# Reading a minibinder interface on an Arenimonas STAS/SEC14 protein

The target is a STAS/SEC14 domain-containing protein from Arenimonas, possibly a single domain of it.

Target sequence: MTWKVQYLADEDVVQVTAQGLHDRAMLRELTRDAVAAGHRHGTPRFLIDHRLTRLALGTAEIFDMPKRGEDAGFGNQLRIAILIDADGPARADFEFYAVQCGNLGIHFMRLFFDRDQAMEWLKSDRRPPG

Starting minibinder, 89 residues: MSEDLKKLLKKQLKQAEKSDDEEVRKEVKKKLKKVVKYVDEEEEFRKKGDEKGAEKARAKKMIQHVEIQRILKKDKKRREKKKKKKKKQ

Here is the predicted structure of the unmutated complex.
């Protein structure tokens, strides 16, 4: 198993912990599992821990991924914190994804190196501008 | 170089050419040339069986892609602010 989905009741957050090499199909399934858990527990807050993840994706695949993203029925309350390893081999891949998300006006997702900062953001009422 | 990557590079160049800022156009072109360079380096290392070298070259390529997208995002925001200010005058 290359990812696990947990509901953190105290924080009201769906946590996904991923590891190993992920391709596009695996990321799509991971997203589907997370979304289902969000609906099951009634929370729009997601922590996706990719600190142990490597990506088997080409640049063009990463560039096109945000175009297929949806709020998945959470409206403007959706928040996705992606936790990555600052020294990990996938950092540039995730940064490219995040910049492309921003270019498309996708503001419900943010990258973090620090779990506490990610959880603090997920709990805040602040919305990204624009 | 893959056809998908060629399409991406052309798209990024097209985005840069929308800018009225010559430095944005020059800088994106420069970084696109570096992307091609690191693609070639990655291929050479894999041909030699040097997987560590290939991974390092790939990371350098991805860093250039991040920088290109950051430049294009900043320029797009600047152009949009210009349009809004012009409409209010």

The site is a largely helical surface spanning target residues Thr59 to Phe63 and Pro89 to Asn103. All structures and outcomes here are computed, not measured. Each round mutates the binder and compares it with the baseline, the best design so far. Binder positions 8 and 12 lie in helix 1, and the other mutated positions in helix 3.

## Round 1: Arg70 to Leu

Arg70 rests against target Val99. Is predicted binding stronger or weaker with leucine?

Result: Neither; about equal. The model cannot place this variant reliably, so its contacts are unknown. The baseline stays.

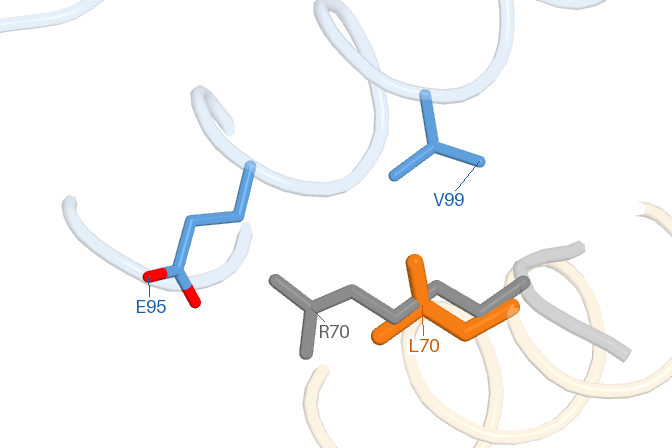
Arg70 to Leu near target Glu95 and Val99, with the old side chain gray, the new one orange and target residues blue. Dashes in these pictures mark polar contacts in a single prediction; a bond that most other predictions lack is treated as absent in the text.

## Round 2: Leu8 to Met, Gln69 to Glu

Leu8 touches target Phe63, and Gln69 hydrogen-bonds to target Gln100. Does this pair improve, impair or maintain predicted binding?

Result: It likely maintains it, and is not kept. Met8 reaches target Thr59 and Phe63. Glu69 lies against target Phe96, Val99 and Gln100 and hydrogen-bonds to Asn103. Both roughly preserve side-chain size, which may explain the tolerance.

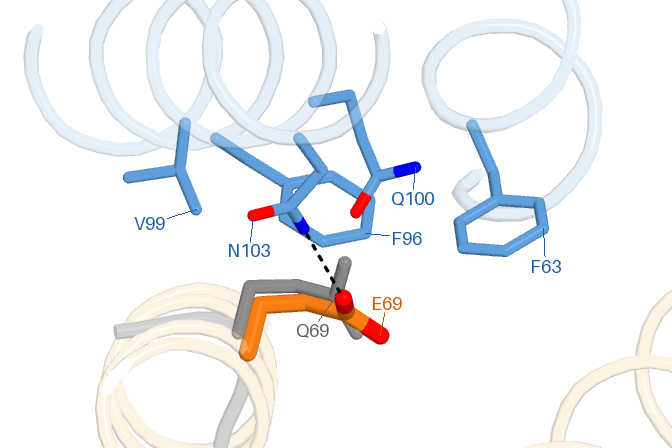
Gln69 to Glu among target Phe96, Val99, Gln100 and Asn103.

## Round 3: Val66 to Arg

Val66 sits against target Glu95 and Phe96. Does arginine undermine the baseline's modelled binding?

Result: Yes, it undermines it. No dependable pose emerges. Despite the nearby glutamate, a long, charged side chain probably fits this spot poorly.

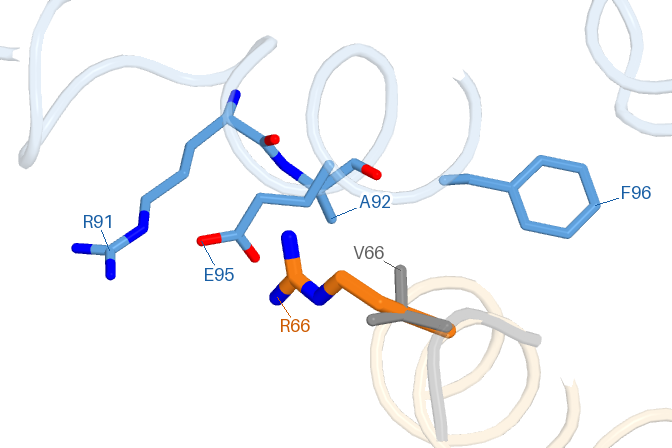
Val66 to Arg, overlaid on the earlier pose, near target Glu95 and Phe96.

## Round 4: Leu8 to Lys, His65 to Tyr

Leu8 contacts target Phe63, while His65 meets target Thr59 and Phe96. Does the pair leave predicted binding unchanged?

Result: No, it goes down, and the pose is uncertain. Burying lysine's charge or tyrosine's hydroxyl could be costly, but their effects cannot be separated.

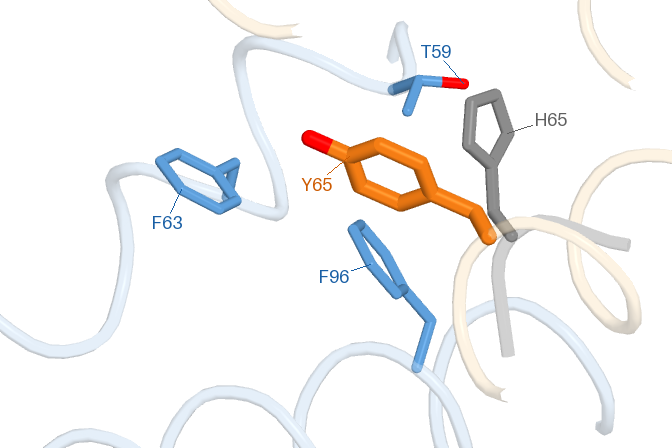
His65 to Tyr near target Thr59, Phe63 and Phe96.

## Round 5: Met62 to Asn, Lys76 to Arg

Met62 nestles among target Thr59, Ala92, Asp93 and Phe96, whereas Lys76 has no lasting contact. Is it true that these mutations would leave modelled binding unaffected?

Result: No, it would drop, with no reliable placement. Trading a central hydrophobic side chain for a short polar one is the likelier cause, though it is not tested alone.

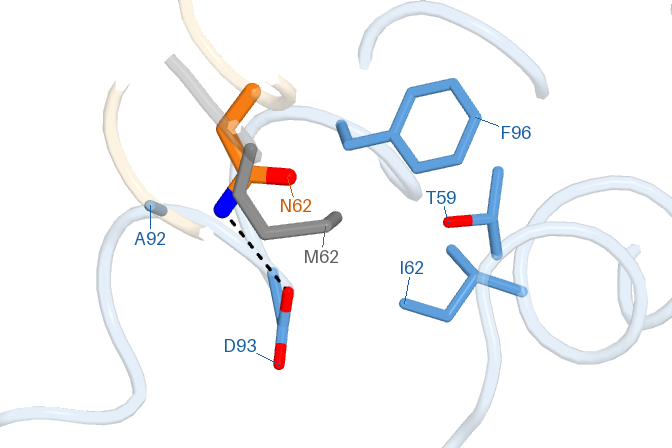
Met62 to Asn among target Thr59, Ala92, Asp93 and Phe96.

## Round 6: His65 to Phe

His65 lies against target Thr59 and Phe96. Which word fits the variant's predicted binding: stronger or weaker?

Result: Much stronger, and this becomes the baseline. Phe65 keeps the same partners, and binder Gln69 gains a hydrogen bond to target Asn103. A wholly nonpolar ring probably suits target Phe96 better and is easier to bury than histidine.

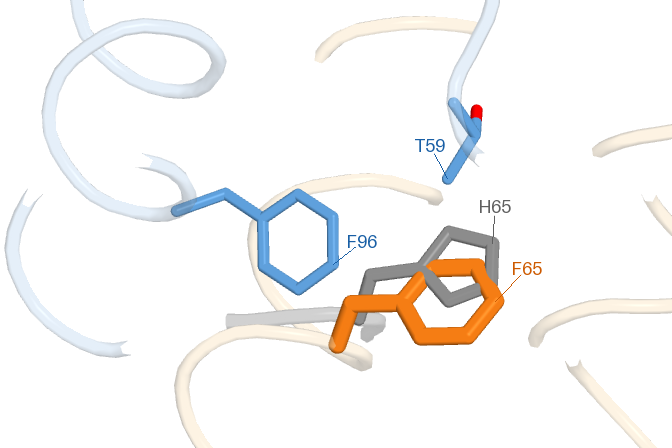
His65 to Phe beside target Thr59 and Phe96.

## Round 7: Lys87 to Gly

Lys87, near the binder's end, has no persistent target contact. Should glycine improve, impair or maintain predicted binding?

Result: It likely maintains it, so the baseline stands. Gly87 also stays clear of the target, presumably too distant to matter.

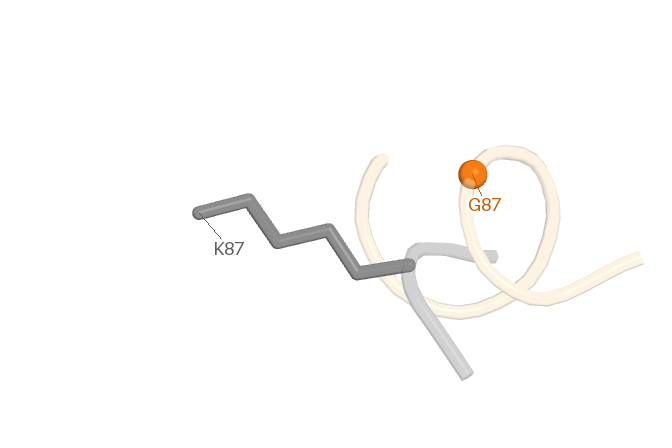
Lys87 to Gly, with no target residue close enough to show.

## Round 8: Lys61 to Asn

In the baseline, Lys61 hydrogen-bonds to target Thr59. Does asparagine undermine predicted binding?

Result: Yes, it sets it back. Asn61 only grazes target Thr59, probably being too short to keep the bond. Binder Val66 shifts from target Glu95 to Val99, and binder Gln69 loses its bond to target Asn103.

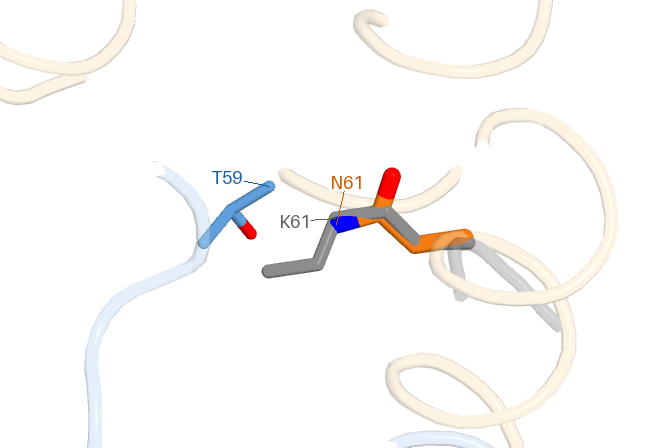
Lys61 to Asn beside target Thr59.

## Round 9: Ile63 to Lys

Ile63 just brushes target Ala92. Is computed binding unchanged with lysine?

Result: Yes, essentially unchanged, and the mutation is not kept. Lys63 makes no steady contact, suggesting that the original one contributes little.

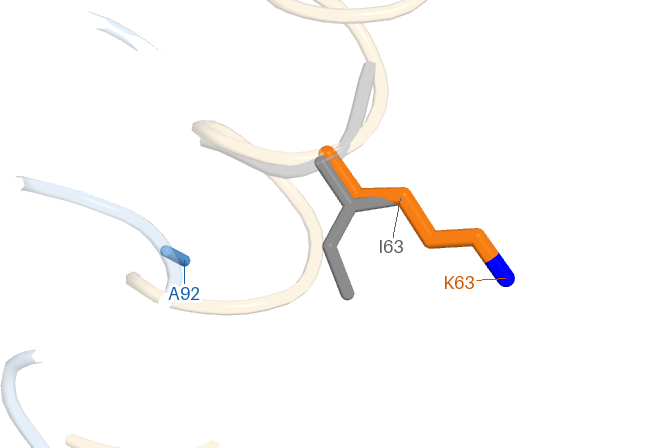
Ile63 to Lys near target Ala92.

## Round 10: Gln12 to Phe, Ala59 to Gln

Gln12 skims target Phe63, and binder Ala59 skims target Ala92. Is it true that this pair would leave predicted binding unaffected?

Result: No, it would rise sharply, and both are carried forward. Phe12 meets target Phe63 and Phe96, while Gln59 leans on target Pro89. Binder Arg58 moves its hydrogen bond from the backbone of target Leu57 to that of Pro89, and binder Gln69 trades target Asn103 for the Phe96 backbone. A larger aromatic cluster and better coverage of the loop could each contribute.

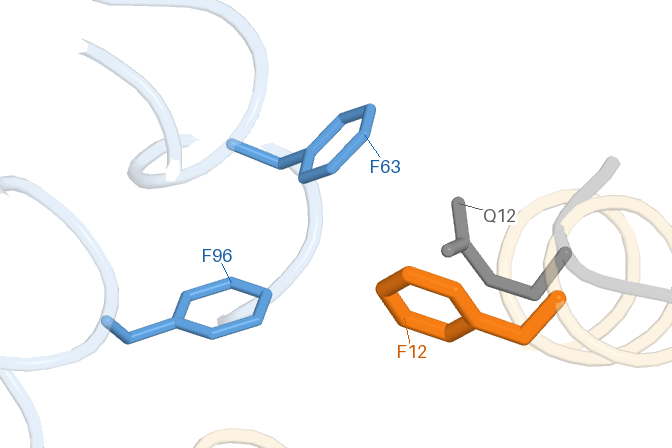
Gln12 to Phe beside target Phe63 and Phe96.

## Round 11: Glu55 to Lys

Glu55 makes only glancing contact with target Pro89. Is the lysine variant predicted to bind more strongly or more weakly?

Result: Far more weakly. Lys55 has no steady contact, and binder Arg58 and Gln59 both lose target Pro89, with Arg58 returning to the Leu57 backbone. The reversed charge may repel target Arg54 or binder Arg58, unsettling the contacts with the loop.

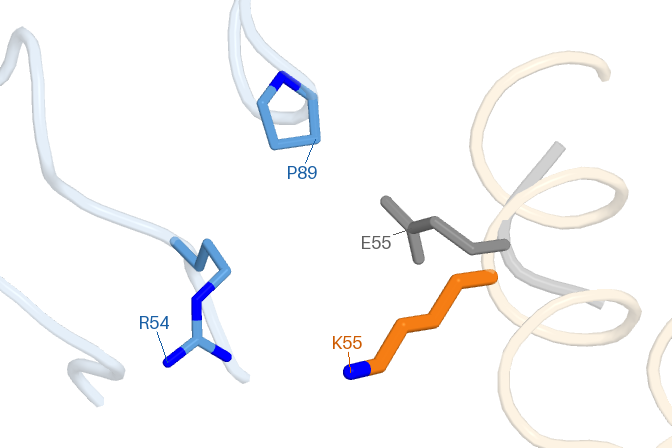
Glu55 to Lys near target Arg54 and Pro89.

## Round 12: Gln69 to Ala

Gln69 touches target Phe96 and Val99 and hydrogen-bonds to the Phe96 backbone. Does alanine improve, impair or maintain modelled binding?

Result: It likely maintains it, leaving the baseline in place. Ala69 still touches both residues, and binder Arg70 regains target Val99. The hydrogen bond appears dispensable.

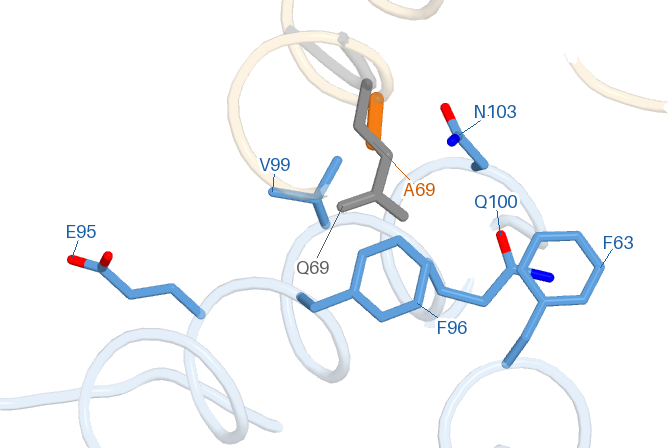
Gln69 to Ala near target Phe96, Val99, Gln100 and Asn103.

## Round 13: Gln69 to Leu

Gln69 again starts against target Phe96 and Val99. Does leucine undermine the baseline's predicted binding?

Result: Yes, it weakens it. Leu69 touches both, plus target Gln100, and binder Arg70 and Lys73 pick up target Val99 and Asn103. However, binder Val66 loses target Ala92, and Arg70 loses its salt bridge to target Glu95. Since alanine is tolerated, leucine's branched shape is a likelier cause than the missing hydrogen bond.

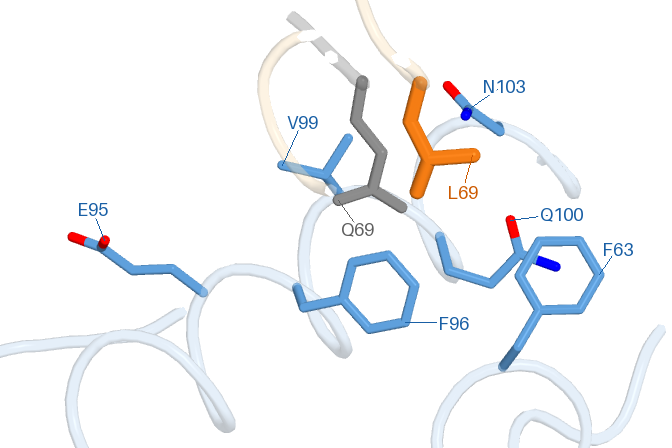
Gln69 to Leu near target Glu95, Phe96, Val99 and Gln100.

## Round 14: Phe12 to Met, Arg58 to Thr

Phe12 contacts target Phe63 and Phe96. Arg58 bonds to the target's Pro89 backbone and forms a salt bridge with Asp93. Does predicted binding stay unchanged?

Result: No, it falls steeply, and no trustworthy pose remains. Methionine lacks the ring and threonine lacks the charge and reach, so either could be responsible.

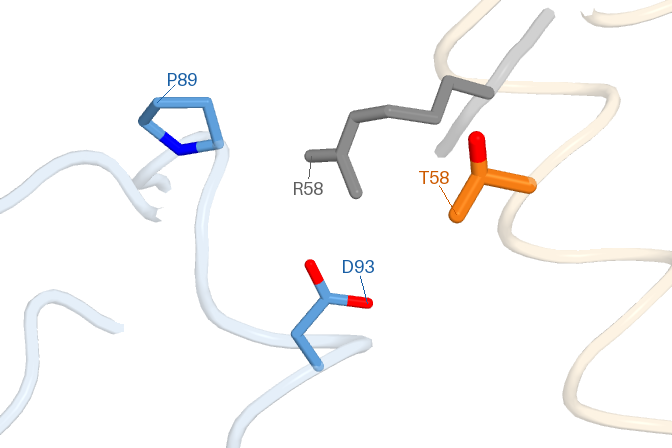
Arg58 to Thr near target Pro89 and Asp93.

## Round 15: Lys73 to Gly

Lys73 lightly touches target Asn103. Would glycine leave predicted binding unaffected?

Result: No, it would rise, making this the new baseline. Gly73 also only grazes Asn103. Binder Gln69 now hydrogen-bonds to target Gln100 and, through its backbone, to Asn103, giving up the Phe96 backbone. Binder Arg70 exchanges its salt bridge with target Glu95 for contact with Val99. Removing bulk may let the helix settle, although glycine usually destabilizes helices.

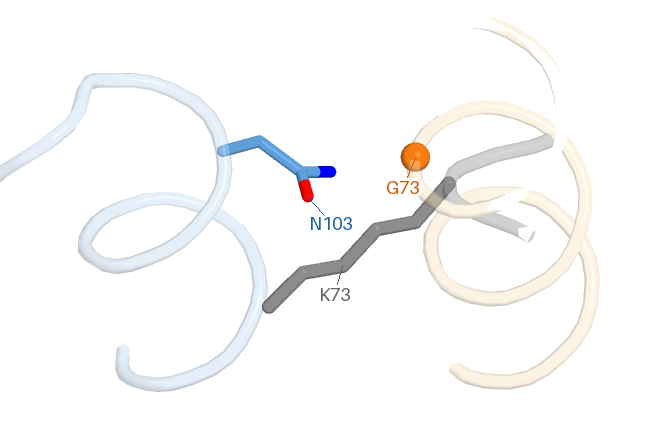
Lys73 to Gly beside target Asn103.

## Round 16: Phe12 to Met, Lys61 to Ala

Phe12 sits against target Phe63 and Phe96, and Lys61 now only brushes target Thr59. Is predicted binding stronger or weaker?

Result: Much weaker. Neither new residue holds a target contact, and binder Gln59 replaces Arg58 in bonding to the target's Pro89 backbone. Both variants containing Met12 fare badly, implicating the lost ring, but shortening Lys61 also hurt in round 8.

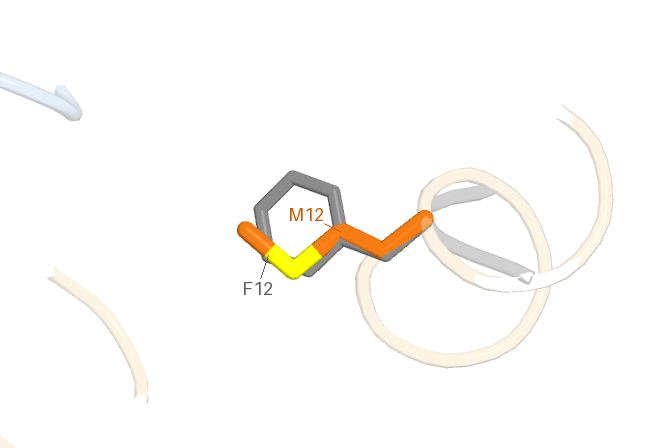
Phe12 to Met, with the old binder overlaid on the new pose and no target residue close enough to show.

## What this target wants

The best design comes from round 15 and carries Gln12 to Phe, Ala59 to Gln, His65 to Phe and Lys73 to Gly. It is predicted to bind far better than the start, with a confidently modelled interface.

Final sequence: MSEDLKKLLKKFLKQAEKSDDEEVRKEVKKKLKKVVKYVDEEEEFRKKGDEKGAEKARQKKMIQFVEIQRILGKDKKRREKKKKKKKKQ

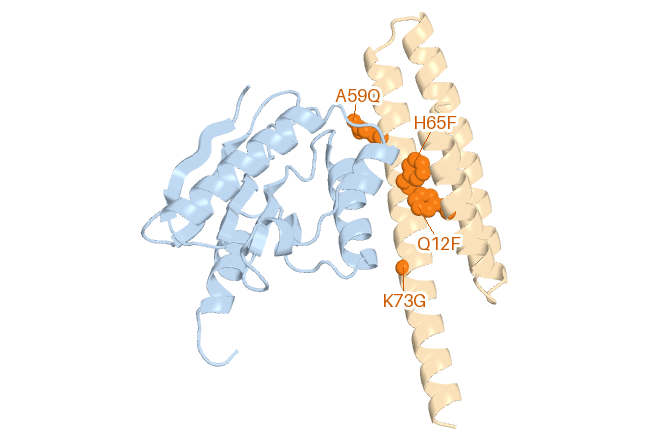
The final complex, with the target pale blue, the binder pale orange and side chains that differ from the start as orange spheres.

The predictions favor a hydrophobic core over target Thr59, Phe63 and Phe96, built from binder Leu8, Phe12, Met62, Phe65 and a compact Val66. Phenylalanine at 65 has the clearest support, since it is tested alone.

Beside the target's Pro89 loop, they favor binder Arg58 reaching target Asp93, Gln59 against the proline, and an acidic residue at 55. Near target Val99 to Asn103, they favor little bulk at binder position 73 and accept glutamine or alanine at 69.

They disfavor lysine at binder position 55, arginine at 66, leucine at 69 and a shortened side chain at 61. Paired mutations also suggest avoiding methionine at 12, threonine at 58 and polar replacements in the core.